A binder for this site had to satisfy two kinds of chemistry at once. The target, an N-acetyltransferase domain-containing protein, presented aromatic and aliphatic side chains, which favor burial, mixed with charges and backbone groups, which need partners once water is displaced. All structures and binding outcomes here were computed, and none was measured.

The target sequence was: MPNLETSRLLLRRWTERDILPMSRINADPEVMQWIGDGTTRTEDQTKVFIERCEEMWETQGFGLFAVEIRETGELAGFVGLSVPTFLPEVMPSVEIGWRLGRWFWGKGIATEAAKGTLHFGFENCNLNEILSICQIGNSASERIMQKLGMYFERETIDWSCGRRVRVYAVKRQNFTV

The starting design, a 63-residue minibinder with three helices, was: MFDDLLKSFFGGNDDMLKEYKKVRRIFKKSKSKGDGKLSKSEKKFIKKFFKKLRKDYGFLFYQ

In silico complex, binder last:
């Protein structure tokens, strides 16, 4: 079972105990405003999300890590690798993404988790390129992509919600962490 | 391998997988034919597909 540790974080697989804290994150409109059409998610949708995350781990060998704060045991959110089917012009590819509860923002947690996840993707999953995608206006996520050493590749439209997005990329040979 | 990843994502929904492959072919064809433009019927099919994708699978997107 692939667990990763960073200085502050445990990146782990999901359990049933994560449903409630993750559902609180998914119910927060400030968190969700830059996700799809901005609609928040229910607890039932979050339960299904977690089940599908675990299925993808089993079939792909990569997926979304639950991000746990080591000191407190709190679920901060997730970071992980997925297949960006909503953006067919970049397929085949793998994207990195994250979603944290609001009180974990501004502490470098997403960047810390994402660095570990990129290392996992390049070294353990043998990926040669990883993308990250954000809606235009989500400057906090875009800044994280830049901190990770990702370069801007293109701007396009997410056909599933009609919003414009920016695609960042990093190639294995250029990843210095 | 690519088919296996898509099959896993769609949870064995063969109709969604078939439609997604058609969407991919439409995008690939438009790029290879030059100007990248889609016909009205292609745009309509793609928009319908992505609305269904978001409705039924959108909770899986980080984006």
């Amino acid at each position: 079972m692939p667990n990763l540790e960073t200085s502050r974080l445990l990146l782990r697989r999901w359990t049933e105990r994560d449903i409630l804290p993750m559902s609180r994150i998914n119910a927060d409109p400030e968190v969700m405003q830059w996700i799809g059409d901005g609609t928040t998610r229910t607890e039932d949708q979050t339960k299904v999300f977690i089940e599908r995350c675990e299925e993808m781990w089993e079939t792909q060998g990569f997926g979304l890590f639950a991000v746990e704060i080591r000191e407190t045991g709190e679920l901060a959110g997730f970071v992980g690798l997925s297949v960006p089917t909503f953006l067919p012009e970049v397929m085949p590819s793998v994207e990195i993404g994250w979603r944290l509860g609001r009180w974990f923002w501004g502490k470098g947690i997403a960047t810390e988790a994402a660095k570990g996840t990129l290392h996992f993707g390049f070294e353990n999953c043998n990926l040669n390129e990883i993308l990250s995608i954000c809606q235009i206006g989500n400057s906090a996520s875009e800044r994280i992509m830049q901190k990770l050493g990702m370069y801007f590749e293109r701007e396009t439209i997410d056909w599933s919600c009609g919003r414009r997005v920016r695609v960042y990329a990093v190639k294995r040979q250029n990843f210095t962490v | 391998m690519f088919d296996d990843l898509l099959k896993s994502f769609f949870g064995g929904n063969d109709d969604m997988l078939k439609e997604y492959k058609k969407v991919r072919r439409i995008f690939k064809k438009s790029k290879s034919k030059g100007d990248g433009k889609l016909s009205k019927s292609e745009k309509k099919f793609i928009k319908k597909f992505f609305k269904k994708l978001r409705k039924d699978y959108g909770f899986l997107f980080y984006q």

Each candidate carried substitutions in the binder and was compared with the incumbent, the best design up to that point.

Under M1H and Y62R together, the interface was predicted to become stronger. At the binder's N-terminus, H1 only grazed the target's Q60. In the C-terminal loop, Y62 had lain against the target's L64, F78, E95 and G97 and hydrogen-bonded to S82. R62 gave up S82 but kept the nonpolar contacts, adding a salt bridge to E95 and hydrogen bonds with R99 and the I133 backbone. Arginine's hydrocarbon stem and charged tip plausibly suited this mixed pocket, although neither substitution was tested alone. Both were carried forward.

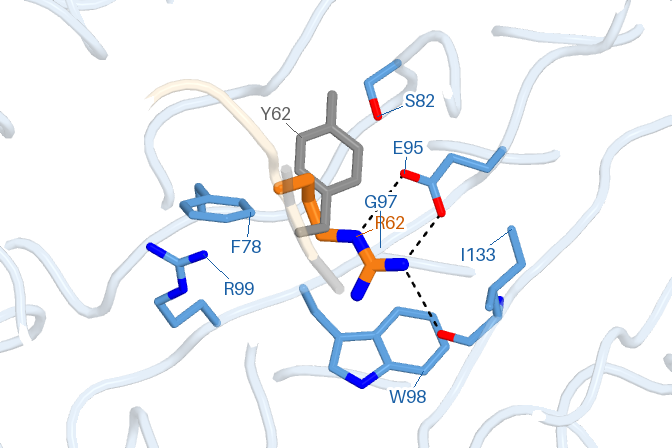
Y62R is shown with the old side chain in gray, the new one in orange, and target residues including F78, E95 and I133 in blue. In every panel, a dashed line is a polar contact in that particular model; the text goes by what most predictions agree on, which may be fewer bonds.

In silico, the R24V variant's affinity improved over the incumbent. On helix 2, R24 had touched the target's P88 and M91 and hydrogen-bonded to the M91 backbone, whereas V24 touched only P88. A compact nonpolar group may have suited this surface better than a long, charged one. V24 was retained.

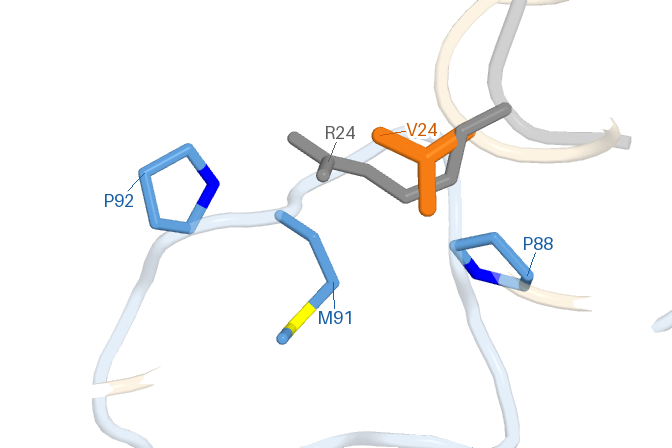
R24V is shown beside the target's P88, M91 and P92.

Predicted binding by the V23I, F50N variant trailed that of the incumbent. I23 met the target's P88 as valine had. On helix 3, N50 kept the target's W159 and S160 but lost P88, and the binder's F27 also left W159. Removing an aromatic ring from this hydrophobic cluster was the likelier cause, though the pairing left that unproven.

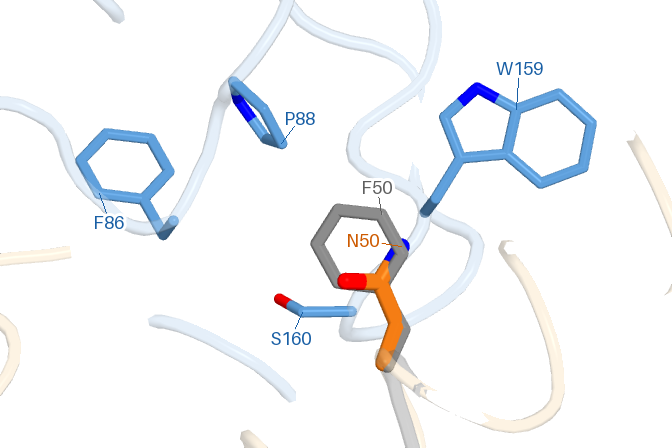
F50N is shown among the target's F86, P88, W159 and S160.

From what the model said, F59W likely diminished binding. At the end of helix 3, W59 preserved the backbone hydrogen bond to the target's R41 and the contact with V48, but lost Q45. The binder's Q63 also lost its bonds to the target's W34 and G36, suggesting that the larger ring disturbed the neighboring tail.

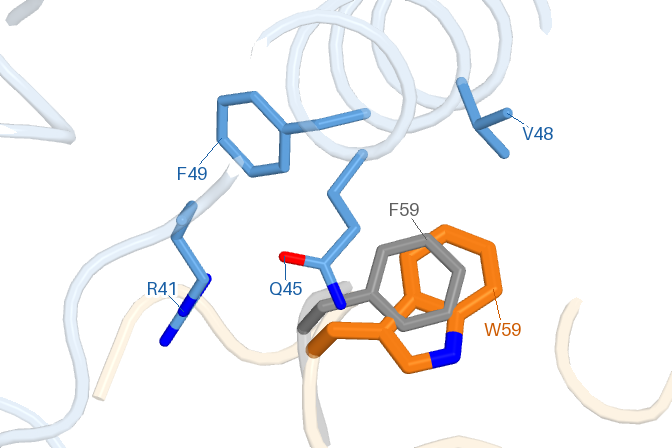
F59W is shown with the target's R41, Q45, V48 and F49.

With K28I, the modelled interface became weaker. On helix 2, K28 had merely brushed the target's M91 and P92, and I28 found no lasting partner. The binder's Q63 lost its bond to the target's W34, but these contacts did not readily explain the decline.

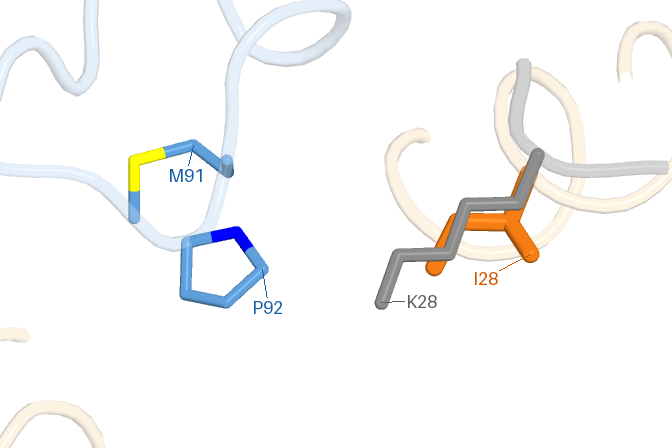
K28I is shown near the target's M91 and P92.

The F2L variant's computed affinity was on par with the incumbent's. On helix 1, F2 had rested against the target's V83, M91, P92 and S93, while L2 made only glancing contacts in that region. A smaller hydrophobic group apparently sufficed, but with no gain, F2 stayed.

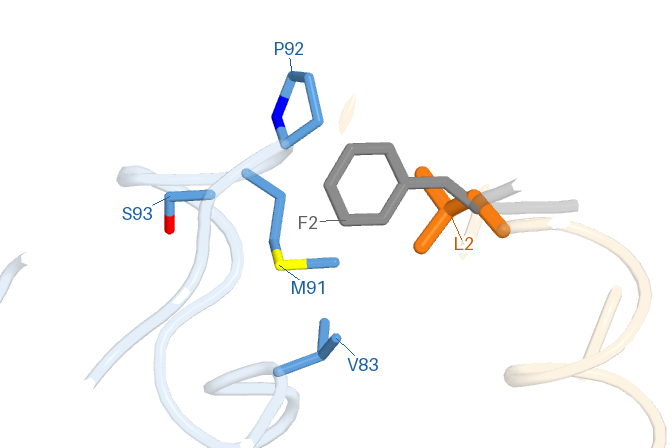
F2L is shown against the target's V83, M91, P92 and S93.

Binding by the F2E variant was predicted to fall short of the incumbent's. Of phenylalanine's target partners, E2 kept only P92. Since leucine had been tolerated, the problem was probably a carboxylate on a largely nonpolar patch, more than the missing ring.

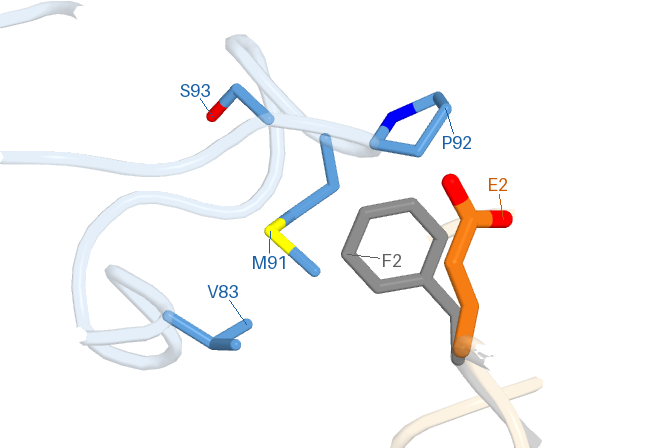
F2E is shown with the target's V83, M91, P92 and S93.

According to the model, V24I with R54L likely reduced binding. I24 only skimmed the target's P88 and M91, where valine had sat firmly on P88. On helix 3, L54 touched the target's D37 and S160 but could not reproduce arginine's hydrogen bond to S160. Either a poorer fit or the lost bond could have been responsible.

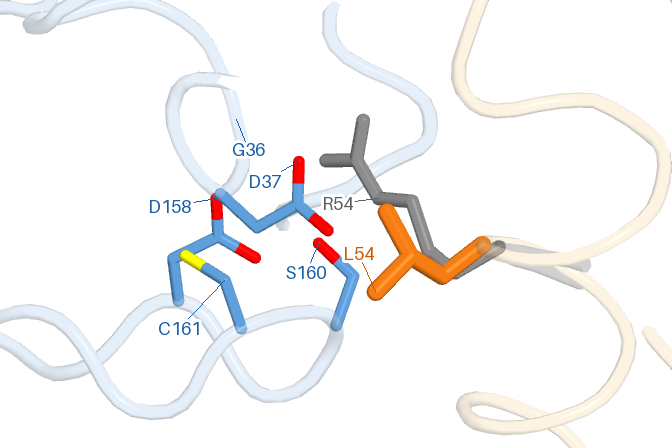
R54L is shown near the target's D37, D158 and S160.

Under K31R, the predicted interface became neither stronger nor weaker. On helix 2, R31 added a hydrogen bond to the backbone of the target's E89 but, like lysine, placed a positive charge near the target's R154. The new bond brought no evident benefit, and K31 remained.

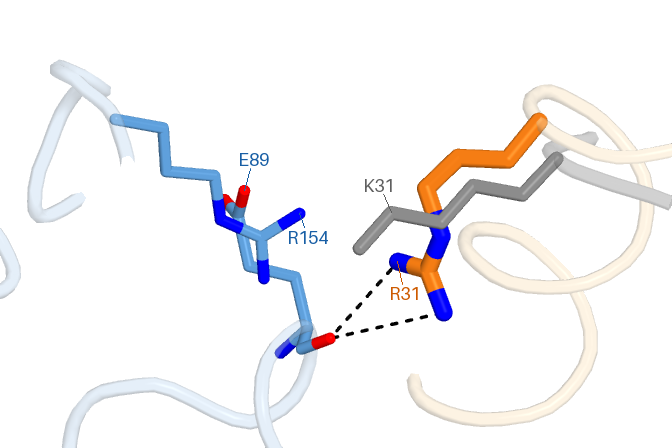
K31R is shown with the target's E89 and R154.

In silico, the R62K variant's affinity declined relative to the incumbent. K62 retained the salt bridge to the target's E95 and the nonpolar contacts, but lost the hydrogen bond to the I133 backbone. Positive charge alone thus seemed insufficient: arginine's broad guanidinium group could reach an acceptor that lysine's amine missed.

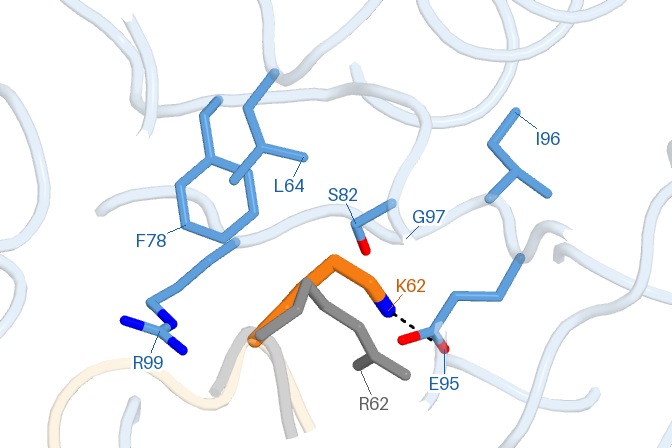
R62K is shown among the target's L64, F78, E95 and G97.

Modelled binding by the I46M variant resembled that of the incumbent. Both side chains lay against the target's W159 from helix 3, so this contact appeared to accept either a branched or an unbranched hydrophobic group. I46 was kept.

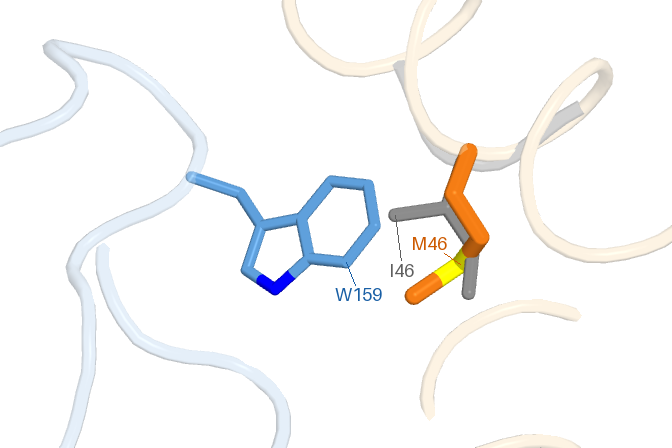
I46M is shown beside the target's W159.

The model indicated that L5A with S8V likely enhanced binding. On helix 1, A5 kept the target's Q60 and exchanged V83 for M56. S8 had only brushed the target's R52 and E55, whereas V8 nestled against both, reached M56 and T59, and hydrogen-bonded to R52 through its backbone. Trimming one side chain while making the other hydrophobic may have seated this helix better against the target's, though their shares could not be separated. Both entered the incumbent.

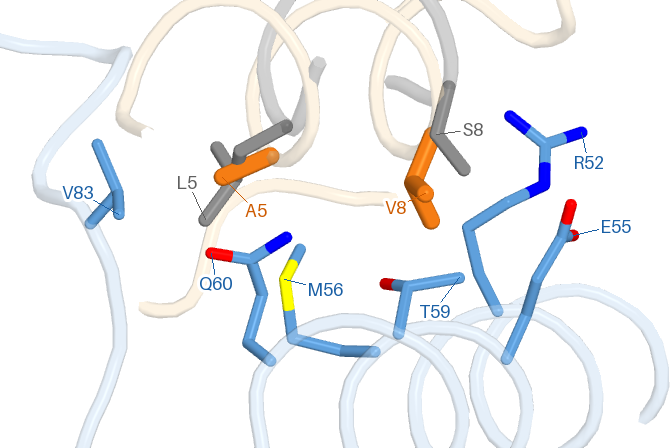
L5A and S8V are shown with target residues including R52, E55, M56, T59 and Q60.

Under F9Y, the interface was expected to weaken. On helix 1, Y9 kept phenylalanine's contact with the target's T85 and its backbone bond to R52, while the binder's R62 lost touch with the target's L64. The added hydroxyl gained no partner and may have been costly to bury, but the contacts left the cause uncertain.

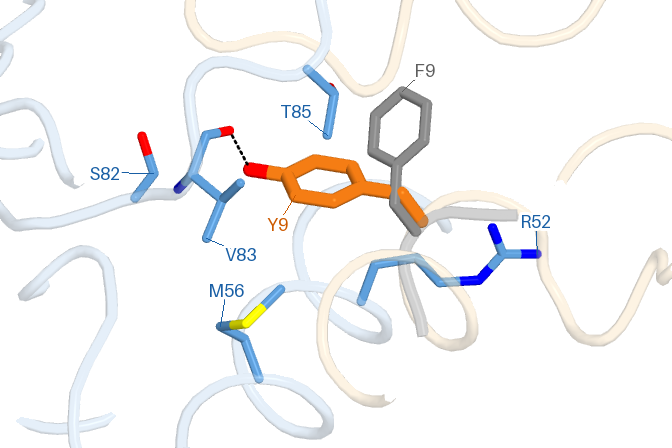
F9Y is shown with the target's R52, M56 and T85.

The K37L, K43Q variant's predicted affinity matched the incumbent's. Loop position 37 made no persistent target contact with either side chain. On helix 3, Q43 only grazed the target's W159, against which lysine had lain. Both positions seemed peripheral, and neither substitution was adopted.

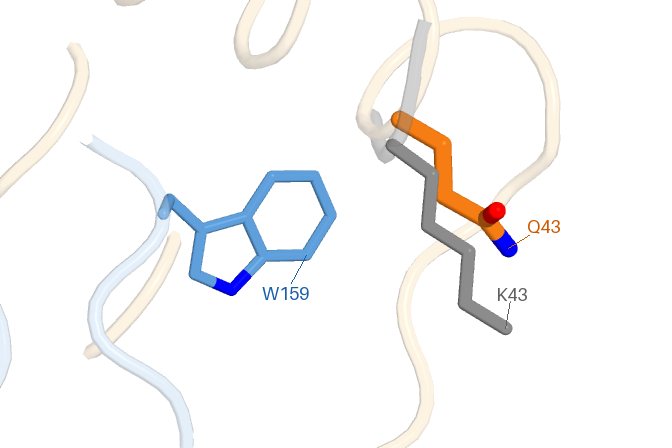
K43Q is shown beside the target's W159.

Computed binding by the D4K variant was much like the incumbent's. Aspartate and lysine alike made only slight contact with the target's Q60, so charge at this edge of helix 1 appeared to matter little. D4 stayed.

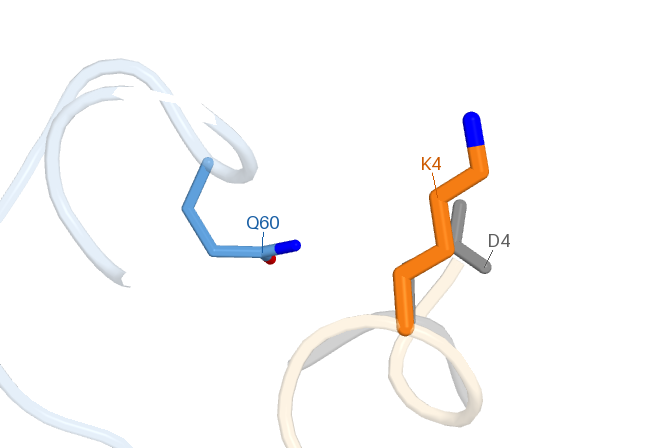
D4K is shown near the target's Q60.

From what the model said, F9E with F61N likely diminished binding severely. E9 touched the target's M56 and T85 but lost the backbone bond to R52. In the binder's tail, F61 had lain against the target's T85, F86 and S160; N61 abandoned these for a hydrogen bond to R41, and the binder's F59 lost its own bond to that arginine. Polar groups evidently replaced the rings poorly, although the loss could not be assigned to either substitution.

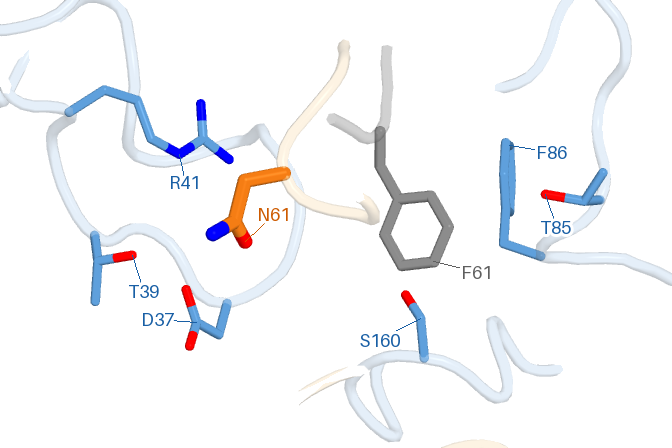
F61N is shown with target residues including R41, T85, F86 and S160.

The best design overall therefore carried M1H, L5A, S8V, R24V and Y62R. It was predicted to bind far better than the starting design, with a confidently modelled interface.

Its sequence was: HFDDALKVFFGGNDDMLKEYKKVVRIFKKSKSKGDGKLSKSEKKFIKKFFKKLRKDYGFLFRQ

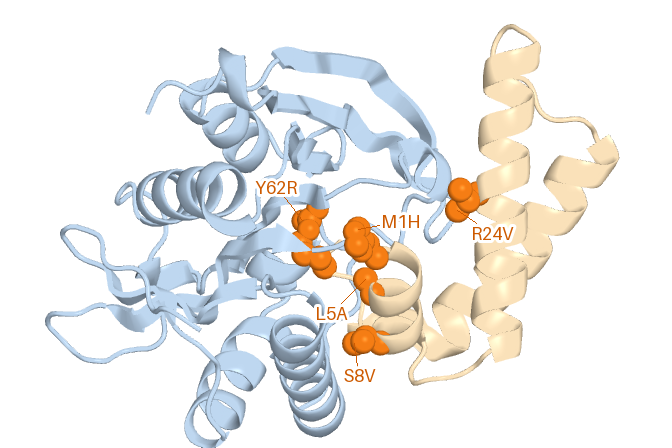
The final complex is shown with the target in pale blue, the binder in pale orange, and side chains that differ from the start as orange spheres.

The predictions favored a largely hydrophobic binder face with precisely placed polar groups. At binder position 62 they preferred arginine, reaching both the target's E95 and its I133 backbone. On helix 1 they favored a hydrophobic residue at 2, and alanine at 5 paired with valine at 8 against the target helix spanning R52 to Q60. Valine at 24 suited the target's P88, while the binder's F27, F50 and an aliphatic residue at 46 surrounded the target's W159. Phenylalanine was preferred at binder positions 9 and 59 and, on evidence from paired substitutions only, at 50 and 61, as was arginine at 54.

The predictions argued against glutamate at 2, tyrosine at 9, isoleucine at 28, tryptophan at 59 and lysine at 62, and more tentatively against polar replacements for the rings at 50 and 61. The changes tried at 4, 31, 37 and 43 made little predicted difference, leaving the fit of the nonpolar side chains and the anchoring of the binder's tail as the features most worth preserving.